Designing a minibinder against a DUF2690 domain-containing protein

The target is a DUF2690 domain-containing protein from Streptomycetaceae.

Target sequence: MSAAFPFELHSSSRGIVNSIPTRPRCFREEFCCQDSSCRSARAVVTAGLITATGSASAVTTYTGQDPQASGCGADAVTMRSATVTSAGTGAAIGTVELRYSVACHAAWTRLKLTGPLAECGPIQPTWGCSYAGALIHRDSNGVEEHCSVNAGQTSCWTNMVDDQGVTSYSKGTIKLGPDTQSATTTSY

Starting binder sequence: MEDFEEIYKKHGPKEFFKKYFFETIAFKMFLEKEHPEDFEESYEYFQLFLSGKDLEKAAKILLKYYKKNKKEFEKWLKEFKRKHKNRDSF

Here is the predicted structure of the unmutated complex.
């Protein structure tokens, strides 16, 4: 367990695009937006709006929503960052960032690599594979959102957690064959 | 791309791998895909490169196989970089 990536890389090694929408399986109508795949948060006029009132953003929950699809990414600012460093060489190989939208009072994590990582190759899989992924962790309740960098890409971002009046941190992990390097931001 | 041999001679192995970290990874990818026999013979360089245990030996092995494959790798790398350009992120 502790030898594996904390992000359960077996799901990310399938070349999964970030936040692929899970097909909605709505049998209780009031919760048709389900997992990290909600595509448009500006239509979140659900019964939950009625119950959560009093926040500056009206009572829309953004946890589990995509910052691009929700529109929250439009005012994103990096509030915390940390560098992922290769232990053997000292090279900076990526940056993990805690991203924040003031308009949405929500945070997410972005991981940026300094170069693209390859897919797993057919020869010497342990040394032919590289993976990168990141998470945001909400300190108050342990809610997490995760992302993986797809083959040929240099970044990923997570879905959001609501982050008003609470704190979160970001963690990025880059695996190069058997070697794993991580960085964690301070909380914001 | 600058000539790896000249950069190595000028800066030594640690600074070479720090500066060309991702090109070193790219060369491993190139060998694995295009010259799997050379990959099998040479992959120790990649282990030494990542661990930092003996960067002098890593560079010597890398340069041996780079010289053998230089023209093809440089063409492959140019195309690889073209295909993997960054896009907007949030």
């Amino acid at each position: 367990m502790s030898a594996a990536f904390p992000f359960e890389l077996h799901s990310s090694s399938r070349g999964i695009v970030n936040s692929i929408p899970t097909r909605p399986r709505c049998f209780r109508e009031e919760f048709c937006c389900q997992d990290s795949s909600c595509r448009s948060a500006r239509a979140v006029v659900t019964a939950g709006l009625i119950t959560a009132t009093g926040s500056a953003s009206a009572v829309t929950t953004y946890t589990g929503q995509d910052p691009q699809a929700s529109g929250c990414g439009a005012d994103a600012v990096t509030m915390r960052s940390a560098t992922v460093t290769s232990a053997g060489t000292g090279a900076a190989i990526g940056t993990v960032e805690l991203r924040y939208s003031v308009a949405c009072h929500a945070a997410w994590t972005r991981l940026k690599l300094t170069g693209p990582l390859a897919e797993c190759g057919p020869i010497q899989p342990t040394w032919g594979c590289s993976y990168a992924g990141a998470l945001i962790h909400r300190d108050s309740n342990g809610v997490e959102e995760h992302c993986s960098v797809n083959a040929g890409q240099t970044s990923c971002w997570t879905n959001m957690v609501d982050d008003q009046g609470v704190t979160s941190y970001s963690k990025g992990t880059i695996k190069l064959g058997p070697d794993t390097q991580s960085a964690t931001t301070t909380s914001y | 791309m600058e000539d790896f041999e000249e950069i190595y001679k000028k800066h030594g192995p640690k600074e070479f791998f720090k500066k060309y970290f991702f090109e070193t990874i790219a060369f491993k990818m190139f060998l694995e895909k295009e010259h799997p026999e050379d990959f099998e013979e040479s992959y120790e360089y990649f282990q030494l490169f990542l661990s930092g245990k003996d960067l002098e030996k890593a560079a010597k092995i890398l340069l041996k196989y780079y010289k053998k494959n230089k023209k093809e790798f440089e063409k492959w790398l140019k195309e690889f970089k073209r295909k993997h350009k960054n896009r907007d992120s949030f």

Every structure and every effect on binding described here is computed rather than measured.

What happens if the starting binder takes F22Y and Y43P together?

Prediction: Affinity is lower. In helix 2, Y22 extends phenylalanine's contact with target G115 to T114 and P116. In helix 3, P43 gives up tyrosine's packing against target Q124 and only grazes W127. Proline may distort that helix, although the pair does not separate the two effects.

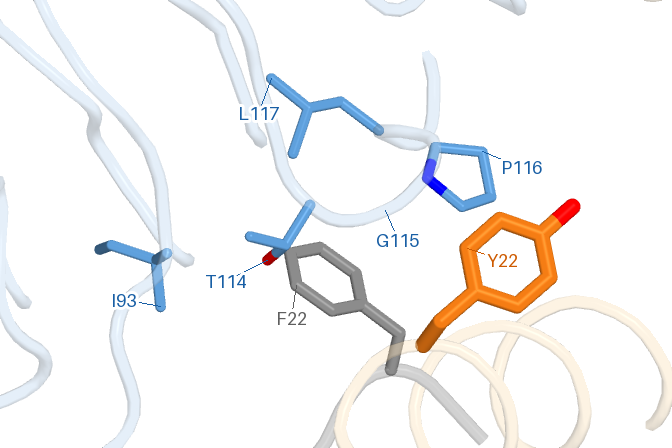
F22Y beside target I93 and T114 to L117, with the old side chain gray, the new one orange and target residues blue. Here and below, any dashes link polar atoms that lie close in one sampled model; the description keeps to bonds found in a majority of the models.

How does the starting binder respond to L55S with S89E?

Prediction: Binding is essentially unchanged. Binder L55, in helix 4, only brushes target G88, so little is at stake there. In the tail, E89 loses serine's hydrogen bonds to target R110 and its packing on W157. New contacts from binder I25, R87 and D88 may compensate. Neither change is kept.

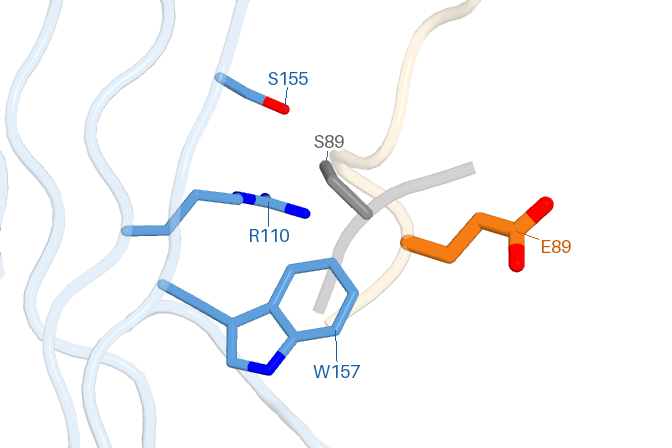
S89E with target R110, S155 and W157.

What about A26L, in helix 2?

Prediction: This candidate is expected to be a much stronger binder. Alanine has no consistent contact, whereas leucine reaches target A118, probably burying more nonpolar surface against that loop. Binder M29 and K33 also engage target E119. This becomes the working design.

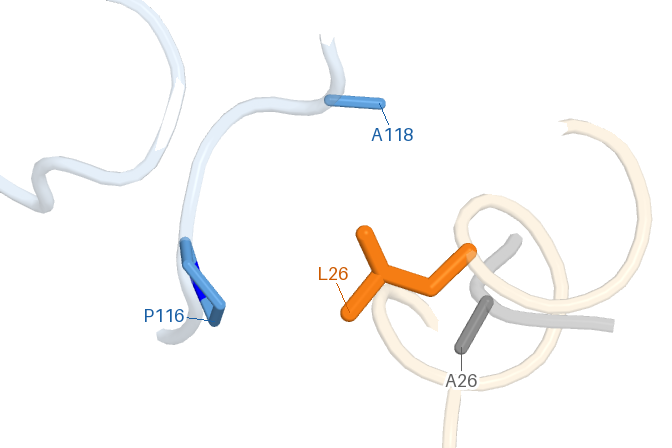
A26L with target P116 and A118.

Further along helix 2, what does E32L do?

Prediction: It is predicted to diminish binding. Binder E32 lies against target G121, P122 and I123 and hydrogen-bonds to the backbone of I123 and Q124. Leucine's side chain cannot form such bonds and hardly reaches G121, suggesting that this exposed backbone favors a polar partner. The change is dropped.

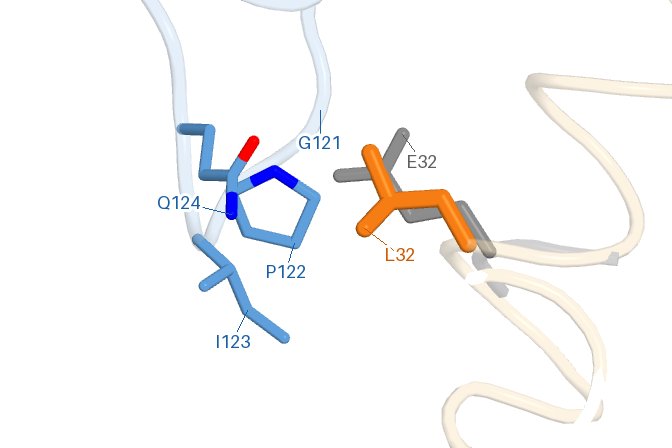
E32L with target G121, P122, I123 and Q124.

And if the working design takes E32A with E40Q?

Prediction: Binding is reduced. A32 lacks glutamate's hydrogen bonds and scarcely meets target I123. In helix 3, position 40 trades a marginal contact with target I123 for one with W127. Given the leucine result, losing E32 is the likelier cause, and the working design stays as it is.

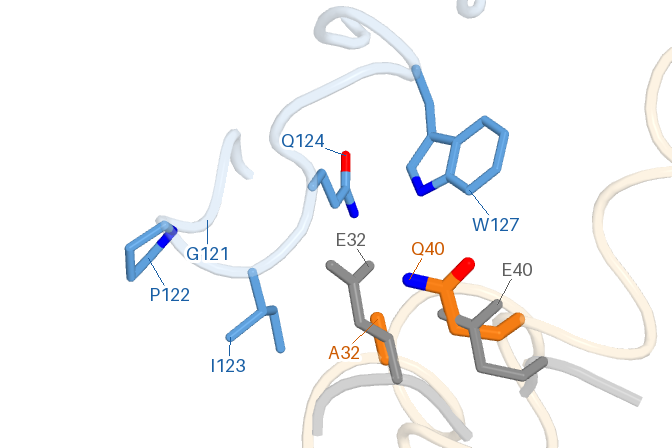
E32A and E40Q with target G121 to Q124 and W127.

What does F22Y do by itself, with L26 in place?

Prediction: Affinity is higher. The ring keeps its packing against target I93 and L113 through P116, while the added hydroxyl hydrogen-bonds to the I93 backbone, plausibly anchoring it. This casts suspicion on Y43P in the earlier pair, though that candidate also lacked L26. Y22 joins the working design.

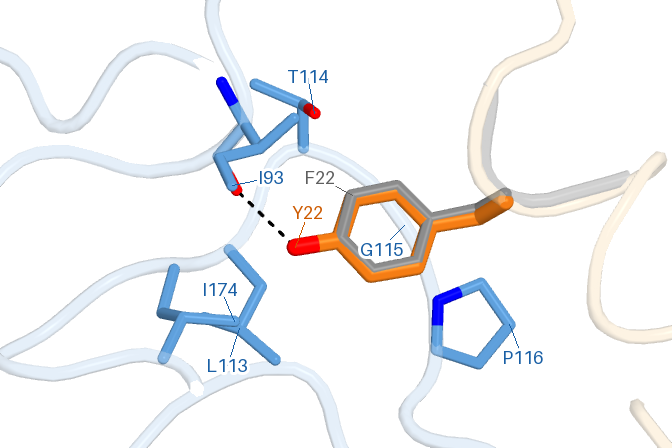
F22Y with target I93, L113 to P116 and I174.

How does Y22G compare?

Prediction: Binding is sharply reduced. Glycine surrenders the hydrogen bond to target I93 and nearly all the packing, leaving a faint contact with P116. Binder L26 also moves from target A118 to P116. An empty site and a more flexible helix could both contribute, and tyrosine stays.

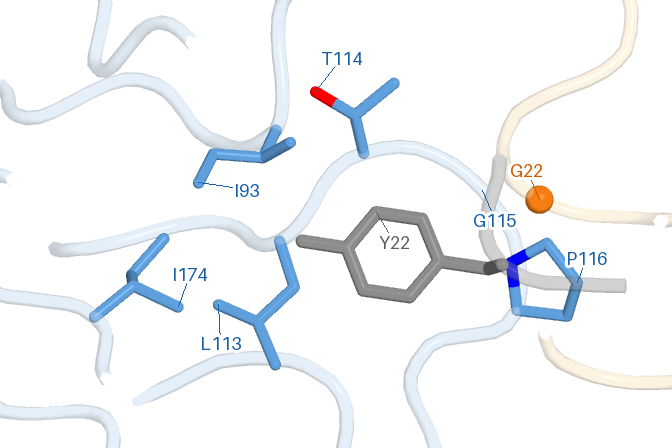
Y22G with target I93, L113 to P116 and I174.

What follows from F80I in helix 4 and H84N just beyond it?

Prediction: A much weaker binder is expected. Binder F80 rests on target P116 and G152, but isoleucine makes no lasting contact. H84 packs against target G152 and bonds through its backbone to Q153, while asparagine only skims them. Either lost ring could be responsible, and both changes are discarded.

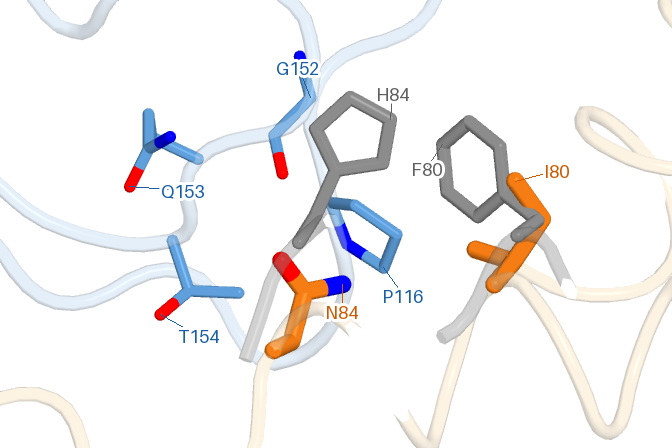
H84N and F80I with target P116, G152, Q153 and T154, the old binder laid onto the new pose.

Suppose M29S in helix 2 is combined with R87E in the tail?

Prediction: Binding is improved. Serine gives up most of methionine's contact with target A118 and E119, and binder K33 loses its salt bridge to E119. Position 87 exchanges packing on target W157 for a backbone hydrogen bond to Q153. Meanwhile binder Y22 and L26 settle against target L117, which may outweigh the losses. Both changes are carried forward, with neither credited alone.

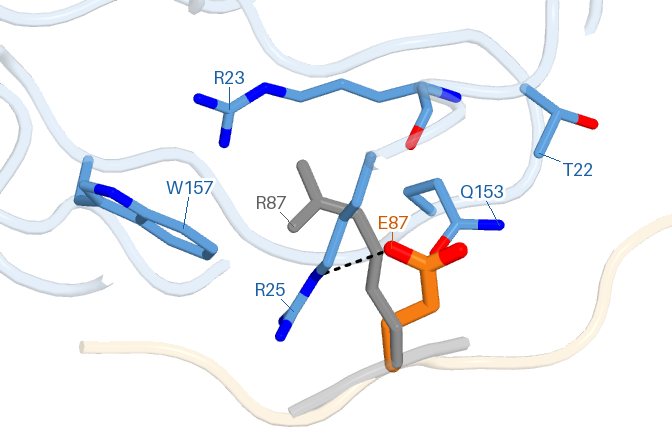
R87E with target T22, R23, R25, Q153 and W157.

What is the effect of K18Y, in helix 2, with F90W at the binder's tip?

Prediction: Affinity is far lower. Y18 keeps lysine's contacts with target G90 and A91 but loses T89. W90, like phenylalanine, packs against target Q68, G73 and W157 and bonds through its backbone to R99 and W108. Binder Y22 and L26 lose target L117, but the contacts do not show which change is responsible. Neither is retained.

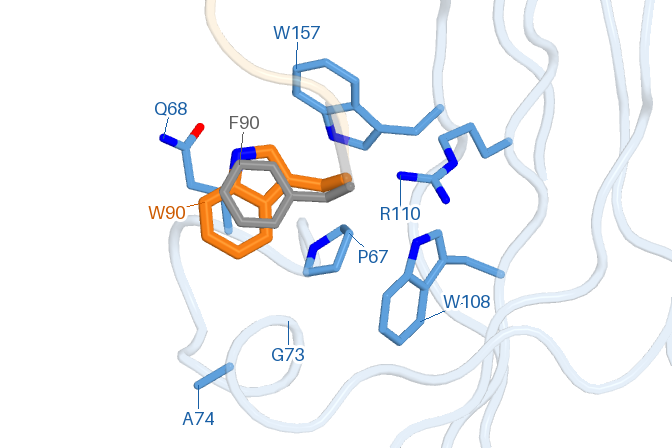
F90W with target P67, Q68, G73, A74, W108, R110 and W157.

Where does Y22L leave the working design?

Prediction: It is predicted to diminish binding greatly. Leucine touches target G115 and P116 but loses I93, T114 and L117, along with the hydrogen bond. The binder shifts, and its E32 and F39 lose their packing on target I123. Hydrophobicity alone seems insufficient here, so Y22 remains.

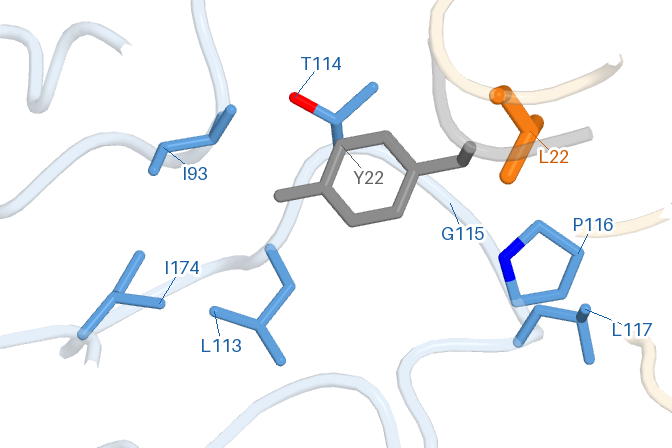
Y22L with target I93, L113 to L117 and I174.

Does L55F, in helix 4, make a difference?

Prediction: Binding is about the same. Leucine brushes target G88 and T89, whereas phenylalanine packs against T89. Binder K18 loses its own contact with that threonine, so one contact may simply replace another. Leucine is kept.

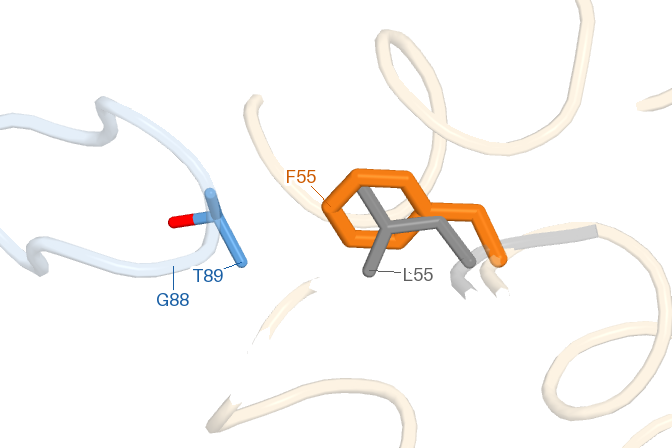
L55F with target G88 and T89.

What does Y43F do in helix 3?

Prediction: Affinity hardly moves. Binder Y43 now both packs against target W127 and hydrogen-bonds to it, and phenylalanine preserves only the packing. This hydroxyl appears dispensable, perhaps because water can satisfy the same partner. The working design keeps tyrosine.

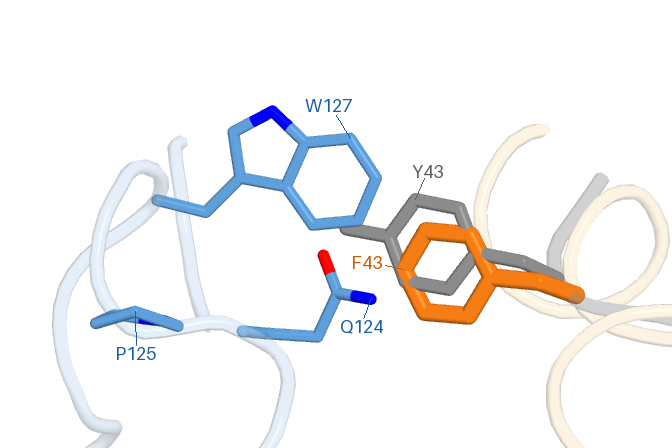
Y43F with target Q124, P125 and W127.

How does H84Q fare on its own?

Prediction: This candidate is expected to be a far weaker binder. Histidine packs against target G152 and hydrogen-bonds to the A151 backbone. Glutamine bonds to the G152 backbone instead and touches both G152 and P116. These contacts do not explain so large a drop, though a rigid ring may fit this loop better than an amide. H84 stays.

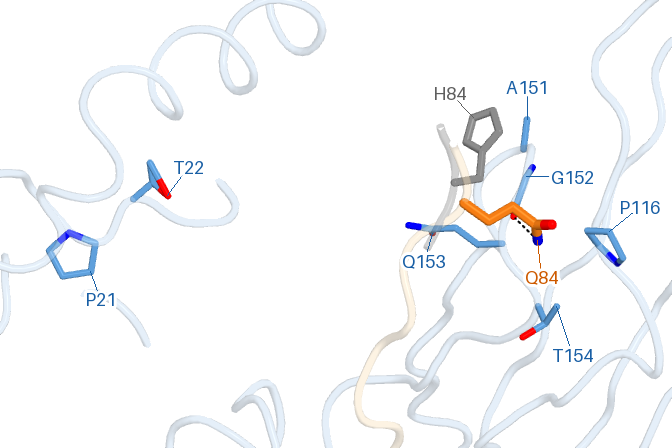
H84Q with target P21, T22, P116 and A151 to T154.

And F80A, in helix 4?

Prediction: Binding is greatly reduced. Binder F80 spans target P116, A118 and G152, bridging two loops that alanine cannot reach. Binder L26 also loses target L117, and binder S89 loses a hydrogen bond to R110. The ring probably supports the surrounding interface, and it is retained.

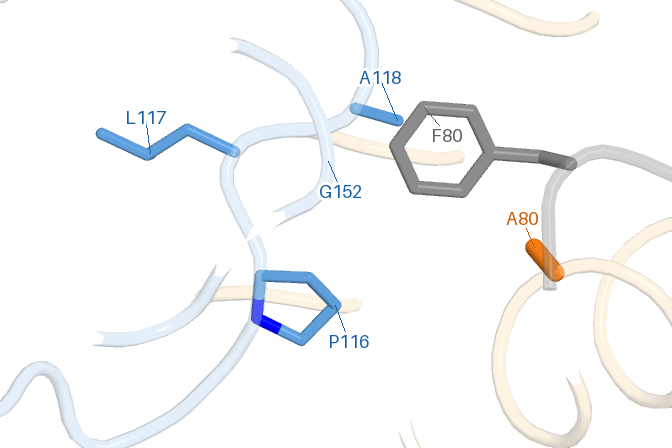
F80A with target P116, L117, A118 and G152.

What happens with Y22T?

Prediction: Affinity is much lower. Threonine's hydroxyl bonds to the backbone of target G115 instead of I93, and its packing shrinks to G115 alone. Together with the glycine and leucine results, this suggests that the site needs a large ring, with a hydroxyl helping when held at its far end. The change is dropped.

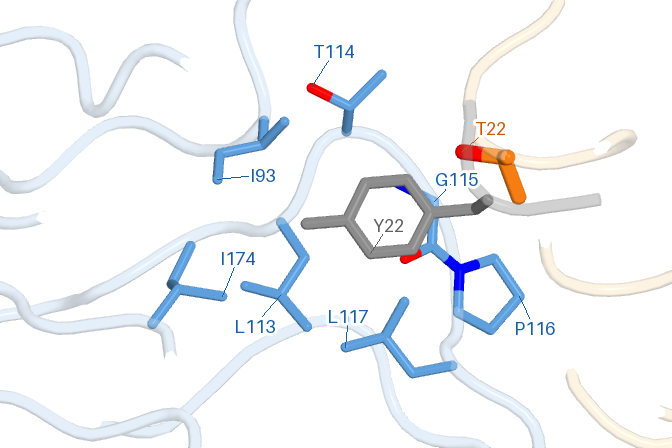
Y22T with target I93, L113 to L117 and I174.

The best design overall carries F22Y, A26L, M29S and R87E. It is expected to be a much stronger binder than the starting design, and its modelled interface is confident.

Final binder sequence: MEDFEEIYKKHGPKEFFKKYFYETILFKSFLEKEHPEDFEESYEYFQLFLSGKDLEKAAKILLKYYKKNKKEFEKWLKEFKRKHKNEDSF

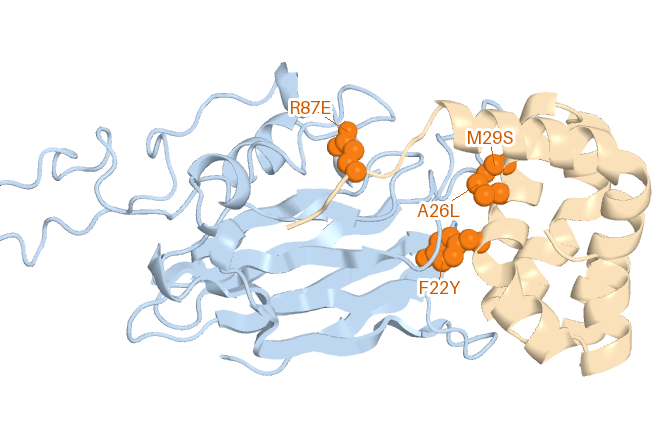
The final complex, with the target pale blue, the binder pale orange and side chains that differ from the start as orange spheres.

So what does this target want from a binder? The predictions favor nonpolar coverage of its loop from T114 to A118: tyrosine at binder position 22, also bonding to the target's I93 backbone, leucine at 26, and phenylalanine at 80, reaching across to target G152. They favor glutamate at 32 against the target's I123 backbone and histidine at 84 beside A151 and G152. S29 and E87 are favored as a pair.

In the model, binder F21, I25 and L50 add packing around target L176, and the tail's F90 lies against target W157, though none is tested alone. Binder position 43 accepts tyrosine or phenylalanine against target W127, and position 55 appears tolerant.

The predictions argue against small or aliphatic residues at binder position 22, nonpolar replacements at 32, amides at 84 and loss of the ring at 80. Proline at 43 and the K18Y and F90W pair also look unfavorable, although those changes are seen only in combination.